# Designing a nanobody against ATPase subunit F

A lysine projects from a helix of the target, subunit F of the A1AO H+ ATPase from Thermoplasmatales, offering a binder both a positive tip and a hydrocarbon stem. Nearby lie an arginine, some hydrophobic side chains and a strand with backbone available for hydrogen bonding.

Target sequence: MNNICVIGERELITGFKLIGIGDAFEFKDKNDVLRIFNAKKYKYIFLSQSTERYFNENELNILKSSIDPLVIFVPMPGISEEESVFELAKRILGIDIGD

Starting nanobody: QVQLVESGGGSVQAGGSLRLSCAASGSITKFLDFGWFRQAPGKEREGVAALIVEYGKPYYADSVKGRFTVSLDNAKNTVYLQMNSLKPEDTALYYCAAYEVKRDSSRPSKYSLYWGQGTQVTVSA

Predicted starting complex, target first:
Amino acid sequence: MNNICVIGERELITGFKLIGIGDAFEFKDKNDVLRIFNAKKYKYIFLSQSTERYFNENELNILKSSIDPLVIFVPMPGISEEESVFELAKRILGIDIGD
Amino acid sequence: QVQLVESGGGSVQAGGSLRLSCAASGSITKFLDFGWFRQAPGKEREGVAALIVEYGKPYYADSVKGRFTVSLDNAKNTVYLQMNSLKPEDTALYYCAAYEVKRDSSRPSKYSLYWGQGTQVTVSA
Repeated sequence: MNNICVIGERELITGFKLIGIGDAFEFKDKNDVLRIFNAKKYKYIFLSQSTERYFNENELNILKSSIDPLVIFVPMPGISEEESVFELAKRILGIDIGD
Repeated sequence: QVQLVESGGGSVQAGGSLRLSCAASGSITKFLDFGWFRQAPGKEREGVAALIVEYGKPYYADSVKGRFTVSLDNAKNTVYLQMNSLKPEDTALYYCAAYEVKRDSSRPSKYSLYWGQGTQVTVSA
């Protein structure tokens, strides 16, 4: 669990908290994402797909091609109540992206 | 640095009740979100109930809705899980978990996950 984090909107990280997956970071700035990525503390980073628009092409290529940490871009569902976010987090767990 | 101590587990007959407690202590005790998880033998750990303190809204797994209630005592820094109408299927090791957060600290806001050691609940038919 300590080698996994999620970075994203409050709704996304709430879903991950409900399943106890690891550390969570509320997204504010792409530079925070790059700092977390480069620190090499986590093996898996679940990153909100909505954040892609803030990165340039080179940054996206680095993130998308990395194998350590492995960056998984997570789409947000539409308008959600707590159940929708909870179901998203359960689906993410069902997509095993282990080693 | 941060410690979570569960209590209140035990053995009970089906239809009975138990109340679990989770006391948070340590050098940093600003917890905003609490969760209860359980793991039965041979199964994966699953979320049971959670309280997102900022929103004041509890969340429950479908299997426990209407039977379990999560609550918080801020004065004691303790979260509770009231378990009613217990079934043999509720038999598991129950864990408390909490996210510590520094609300207006440096960016980004970080939620660090802490786990208790667990307390056993056994429900006999």

All structures and binding effects here come from prediction, and none has been measured. Numbering runs sequentially along each chain and follows no antibody scheme.

Initially, the binder's Asp33 in CDR1 pairs with that lysine, target Lys17, and its Glu54 in CDR2 pairs with target Arg10. CDR3 forms backbone hydrogen bonds with the target strand at Ala24 and Glu26. Every mutation is made in the template, the best binder so far.

## 1. Tyr59, Tyr99 and Pro108

With glycine in place of Tyr59, aspartate in place of Tyr99 and serine in place of Pro108, predicted affinity decreases sharply. The original side chains rest, respectively, against target Leu18, Lys17, and both Phe25 and Asp32. The mutant has no reliable pose. Lost packing is a plausible cause, but no single mutation can be blamed.

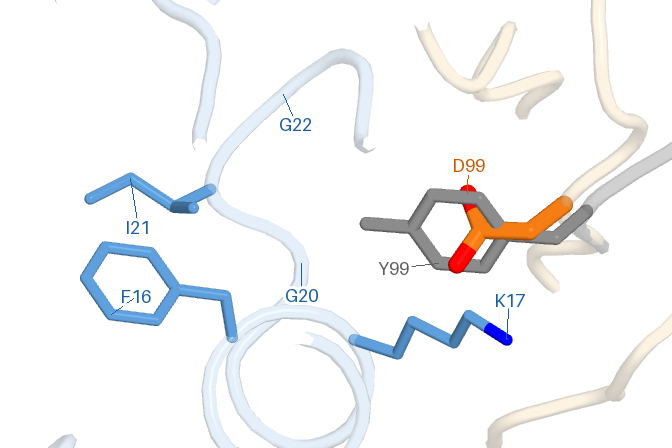
Aspartate (orange) in place of Tyr99 (gray), overlaid on the template pose near target Lys17 and Gly22 (blue). The close-ups each come from a single predicted structure, whose polar contacts are dashed; a bond that most other predictions lack is treated as absent in the text.

## 2. Leu113

Aspartate in place of Leu113 is computed to be favorable. This CDR3 leucine lies against target Gly20 and Gly22, whereas aspartate forms a salt bridge with target Lys17. The pose shifts, and binder Asp33 switches from target Lys17 to Arg10. Binder Gly47 and Ala50 engage target Leu18, while binder Phe37 leaves target Ile19 and Gly20. Giving each basic residue its own aspartate probably helps. This mutant becomes the template.

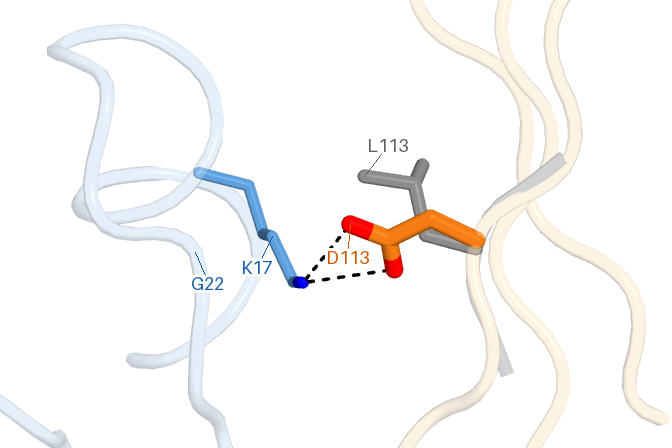
Aspartate in place of Leu113 near target Lys17 and Gly22, with the old binder overlaid on the new pose.

## 3. Phe31

With asparagine in place of Phe31, predicted affinity increases, and the mutation is carried forward. Either CDR1 residue only grazes target Arg10, so the contacts do not explain the gain.

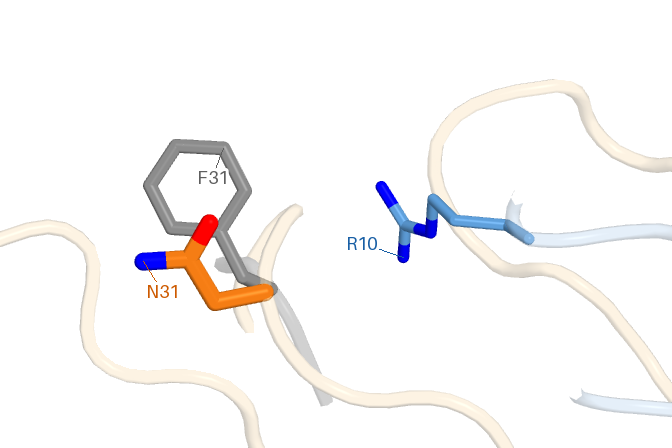
Asparagine in place of Phe31, near target Arg10.

## 4. Tyr111

Tryptophan in place of Tyr111 makes the modelled interaction much weaker. The CDR3 tyrosine nestles between the target's helix, at Ile13, and its strand, from Ala24 to Glu26. No dependable pose emerges with tryptophan, whose double ring may be too large for this space.

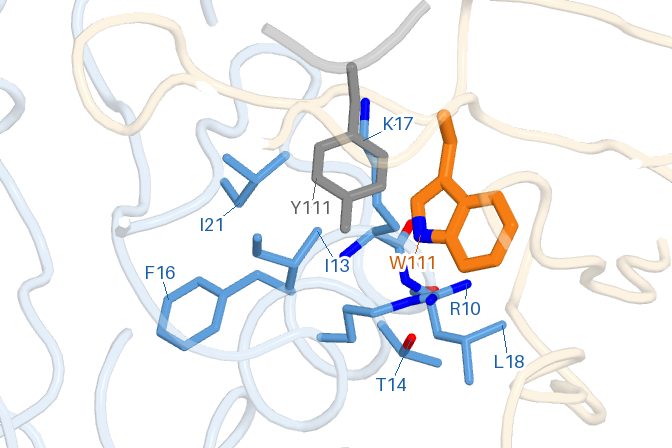
Tryptophan in place of Tyr111, overlaid on the template pose near target Arg10, Ile13 and Lys17.

## 5. Tyr99

Phenylalanine in place of Tyr99 leaves predicted affinity about the same. Both rings lie against target Lys17, suggesting that the hydroxyl at this CDR3 position is dispensable in the current pose. The template is unchanged.

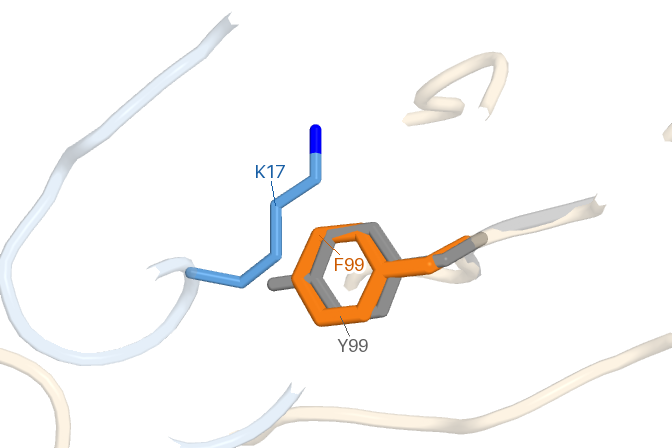
Phenylalanine in place of Tyr99, beside target Lys17.

## 6. Asp113

Lysine in place of Asp113 is computed to be strongly unfavorable. The acid that pairs with target Lys17 is gone, and the mutant cannot be placed with confidence. Two lysines facing each other would be expected to repel, which supports the idea that negative charge matters here.

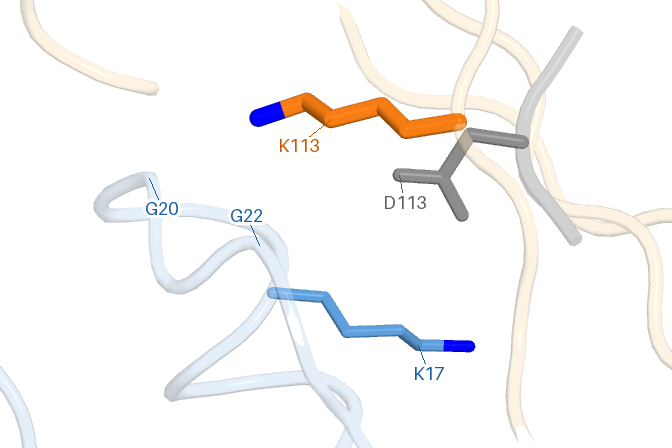
Lysine in place of Asp113, with target Lys17, Gly20 and Gly22.

## 7. Arg103

With tyrosine in place of Arg103, the nanobody is predicted to bind more weakly. The CDR3 arginine forms a salt bridge with target Glu26, although it sits near the target's positive Arg10 and Lys28. Tyrosine instead hydrogen-bonds to that glutamate and leans on that lysine, while binder Val101 loses touch with the glutamate. A neutral hydrogen bond may be a poor substitute for the charge pair.

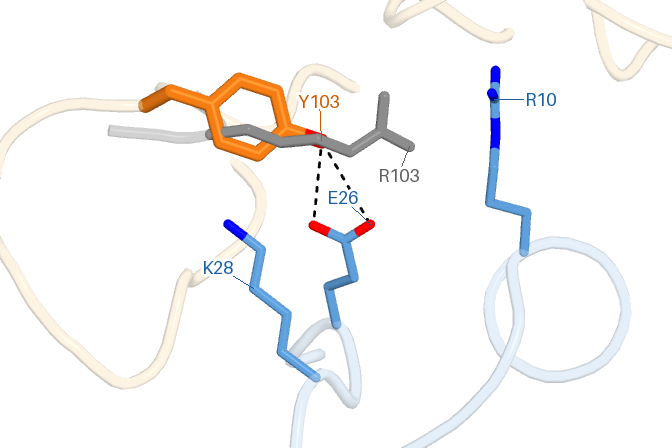
Tyrosine in place of Arg103, among target Arg10, Glu26 and Lys28.

## 8. Tyr99, Arg103 and Arg107

With phenylalanine in place of Tyr99, lysine in place of Arg103 and glycine in place of Arg107, the modelled interface improves. All three enter the template.

Phe99 still rests on target Lys17. Lys103 keeps the salt bridge to target Glu26 without the arginine's closeness to like charges. Gly107 gives up packing on target Lys28 and salt bridges to target Asp29 and Asp32, but its backbone hydrogen-bonds to that lysine. Binder Tyr111 also gains a hydrogen bond to target Arg10. Less repulsion or a more accommodating loop could be responsible, but their effects cannot be separated.

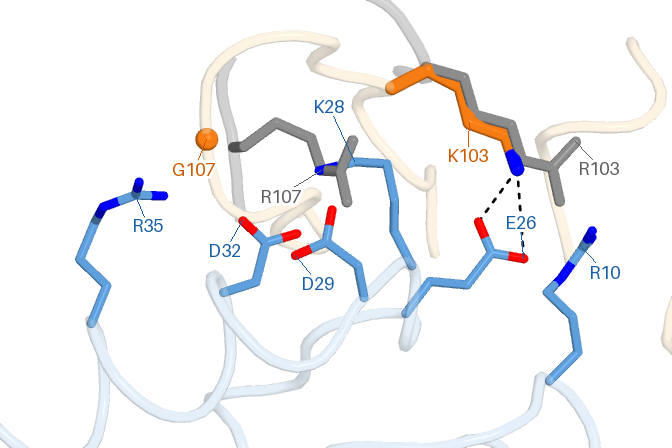
Glycine in place of Arg107 and lysine in place of Arg103, with target Glu26, Lys28, Asp29 and Asp32.

## 9. Ser109

Threonine in place of Ser109 decreases predicted affinity. It preserves this CDR3 position's backbone hydrogen bond with target Glu26 and adds both packing and a hydrogen bond with target Lys28. These contacts leave the loss unexplained, and they show that a busier interface need not be a better one.

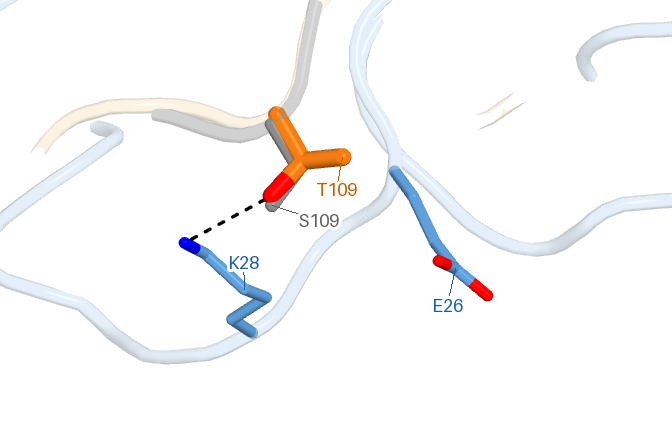
Threonine in place of Ser109, beside target Glu26 and Lys28.

## 10. Lys103, Ser106 and Tyr111

Given tyrosine in place of Lys103, threonine in place of Ser106 and lysine in place of Tyr111, the modelled interface deteriorates severely. There is no trustworthy pose to inspect. Ser106 only brushes target Arg35, but the other mutations remove a salt bridge to target Glu26 and the ring between helix and strand. A lysine near target Arg10 and Lys17 might also be repelled, though each mutation's share is unknown.

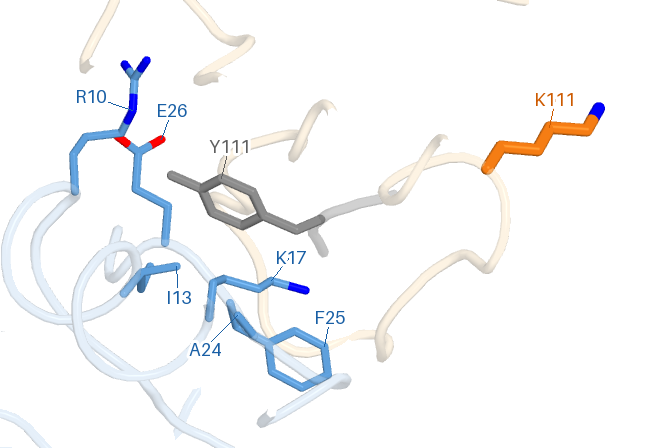
Lysine in place of Tyr111, overlaid on the template pose near target Arg10, Ile13 and Lys17.

## 11. Tyr111

Valine in place of Tyr111 is computed to be unfavorable. Valine keeps the backbone bond to target Ala24 and touches target Ile13 and Lys17, but loses the tyrosine's contacts with target Arg10, Phe25 and Glu26. Binder Ile52, Tyr59 and Lys103 also lose contacts. Valine seems too short to fill the space.

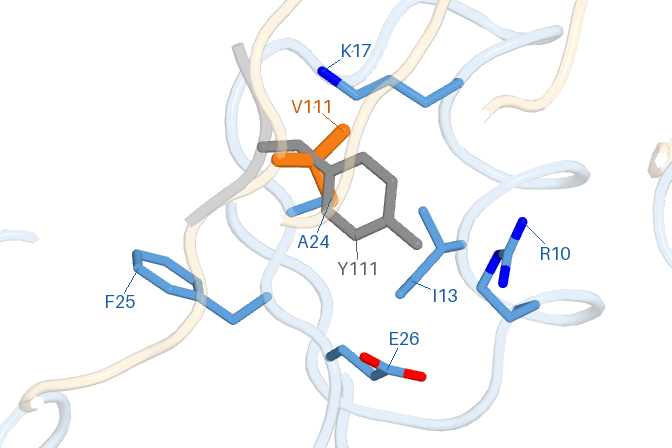
Valine in place of Tyr111, with target Arg10, Ile13, Lys17 and Ala24 to Glu26.

## 12. Pro108

Alanine in place of Pro108 is computed to be roughly neutral, so proline stays. Alanine still meets target Phe25 and Asp32, though it no longer reaches Ile36. Other CDR3 contacts rearrange: binder Val101 and Lys103 let go of target Glu26, while binder Ser109 settles against it. Such exchanges may offset one another.

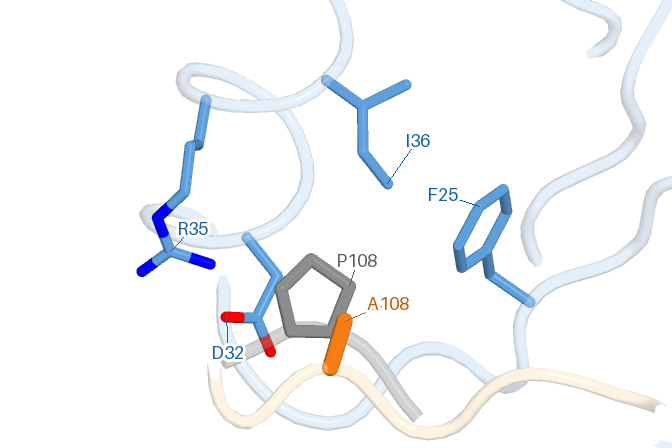
Alanine in place of Pro108, near target Phe25, Asp32 and Ile36.

## 13. Lys110

With arginine in place of Lys110, the modelled interaction hardly changes, and lysine is retained. Both CDR3 residues pair with target Asp23, lie against target Phe25 and sit near the like charge of target Lys41. Arginine adds a hydrogen bond to target Tyr42 without evident benefit.

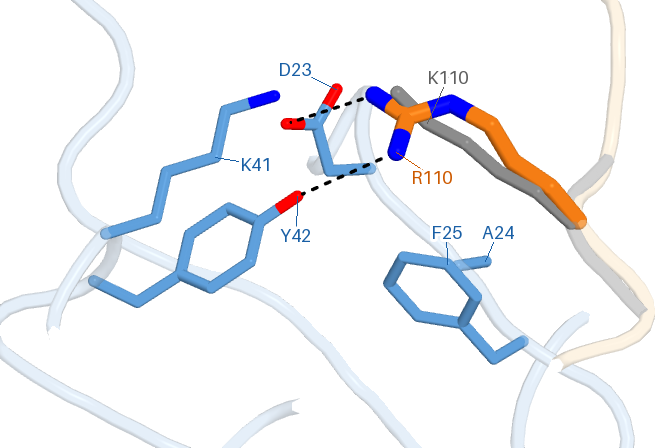
Arginine in place of Lys110, with target Asp23, Phe25, Lys41 and Tyr42.

## 14. Asp104

Asparagine in place of Asp104 has little effect on predicted affinity and is not adopted. Either CDR3 residue hydrogen-bonds to target Lys28 through backbone, which probably makes the side chain's charge unimportant.

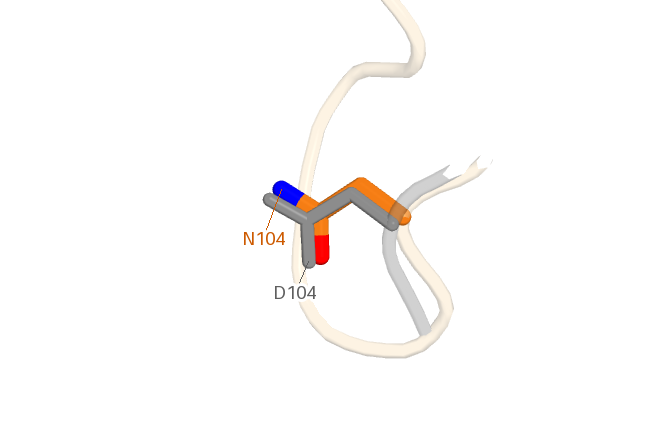
Asparagine in place of Asp104, with no target residue near enough to be drawn.

## 15. Lys103, Lys110 and Tyr111

A mutant with serine in place of Lys103, alanine in place of Lys110 and isoleucine in place of Tyr111 is predicted to bind far more weakly. The salt bridges to target Glu26 and Asp23 disappear. Isoleucine, like valine, holds target Ile13 and Ala24 but misses Arg10, Phe25 and Glu26. New contacts from binder Val101 and Ser109 apparently cannot compensate, and the loss cannot be assigned to one mutation.

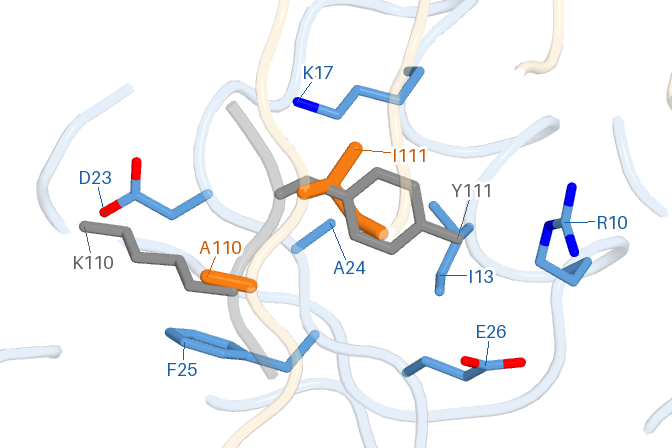
Isoleucine in place of Tyr111 and alanine in place of Lys110, with target Ile13 and Asp23 to Glu26.

## 16. Val101

With alanine in place of Val101, the modelled interaction gets weaker. The CDR3 valine rests against target Glu26, which alanine scarcely reaches. Binder Lys103 also loses its salt bridge, and binder Tyr111 its hydrogen bond to target Arg10. Valine's bulk may help position these neighbors.

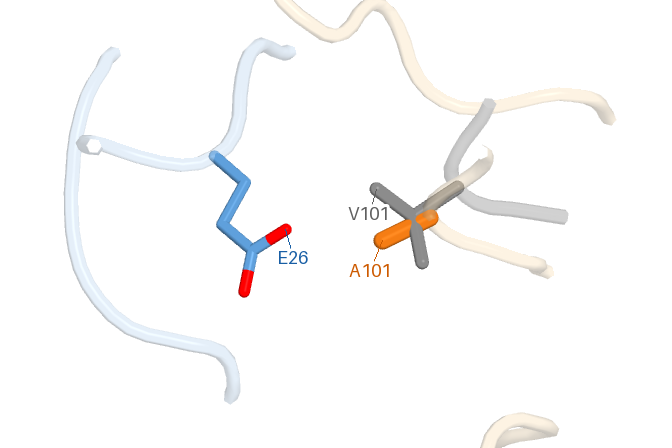
Alanine in place of Val101, beside target Glu26.

## 17. Tyr55

Serine in place of Tyr55 leaves predicted affinity essentially level, and the template keeps tyrosine. The CDR2 ring lies against target Arg10 and Glu11, whereas serine makes no lasting contact. That packing appears to contribute little.

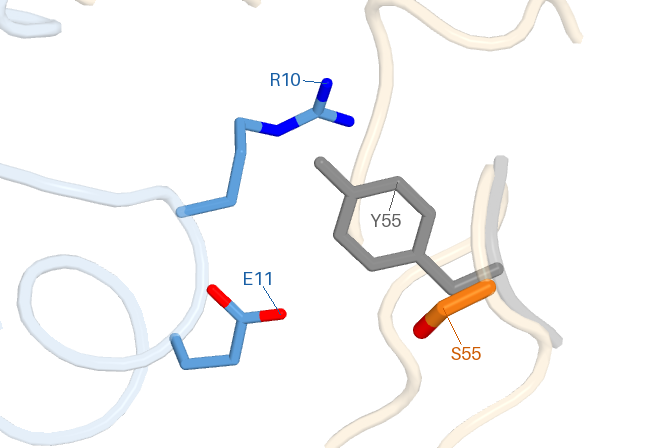
Serine in place of Tyr55, near target Arg10 and Glu11.

## 18. Ser109

With tryptophan in place of Ser109, the nanobody is predicted to bind about as tightly, so serine remains. The backbone bond to target Glu26 persists and the ring meets target Lys28, while binder Val101, Lys103 and Gly107 lose contacts. Since tryptophan is tolerated, size alone cannot explain the threonine result. Threonine's branching next to the backbone is one possible cause.

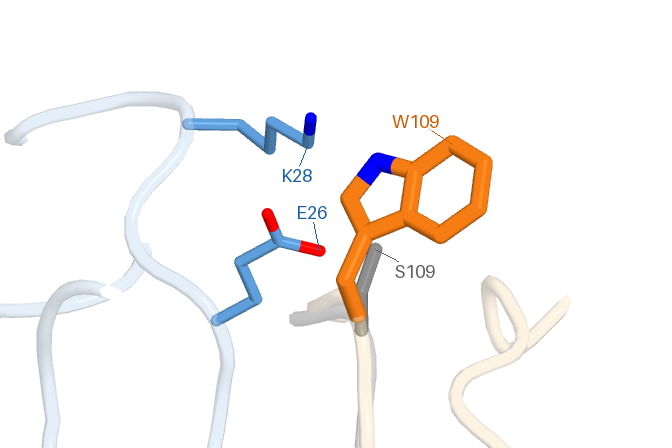
Tryptophan in place of Ser109, with target Glu26 and Lys28.

## 19. Ala50

Glycine in place of Ala50 is computed to make little difference and is not carried forward. The CDR2 methyl group touches target Leu18, and glycine nearly loses that contact, which therefore seems minor.

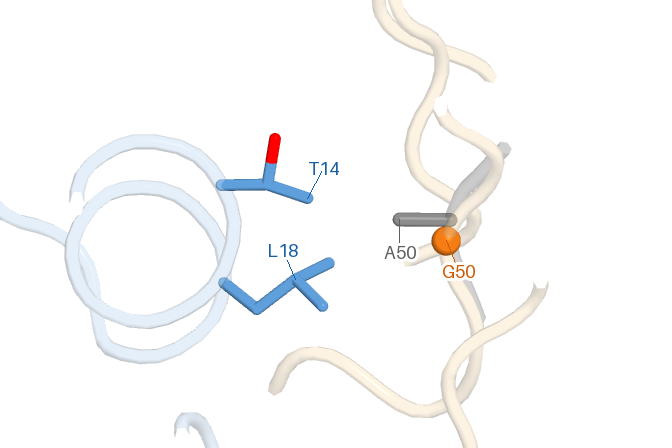
Glycine in place of Ala50, near target Thr14 and Leu18.

## What the target wants

The best design is mutant 8, which is predicted to bind far more tightly than the starting nanobody. It carries Asn31, Phe99, Lys103, Gly107 and Asp113.

Final sequence: QVQLVESGGGSVQAGGSLRLSCAASGSITKNLDFGWFRQAPGKEREGVAALIVEYGKPYYADSVKGRFTVSLDNAKNTVYLQMNSLKPEDTALYYCAAFEVKKDSSGPSKYSDYWGQGTQVTVSA

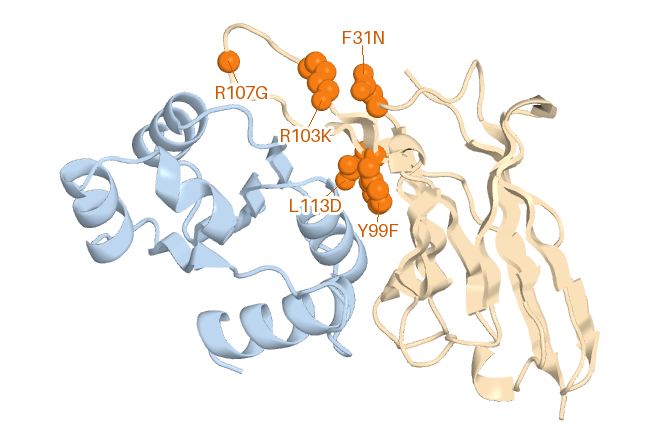
The final complex, with the target pale blue, the binder pale orange and side chains that differ from the start as orange spheres.

Along the target's helix, the predictions favor acidic binder residues, most clearly aspartate at 113 opposite target Lys17. Either phenylalanine or tyrosine at 99 covers the same lysine. Binder Asp33 and Glu54 pair with target Arg10, and framework Phe37 and Gly47 hold target Leu18, though no mutant tests those positions.

Along the strand, the predictions favor a CDR3 that pairs backbone to backbone through positions 109 and 111, with tyrosine at 111 reaching across to the helix. They also favor valine at 101 and a positive residue at 103 beside target Glu26, while lysine and arginine serve equally at 110 opposite target Asp23. Binder positions 50, 55, 104 and 108 tolerate the single mutations tried.

The choices computed to be unfavorable are positive charge at 113, a bulkier ring or a small aliphatic side chain at 111, alanine at 101, tyrosine at 103, threonine at 109, and removing the rings at 59, 99 and 108 together.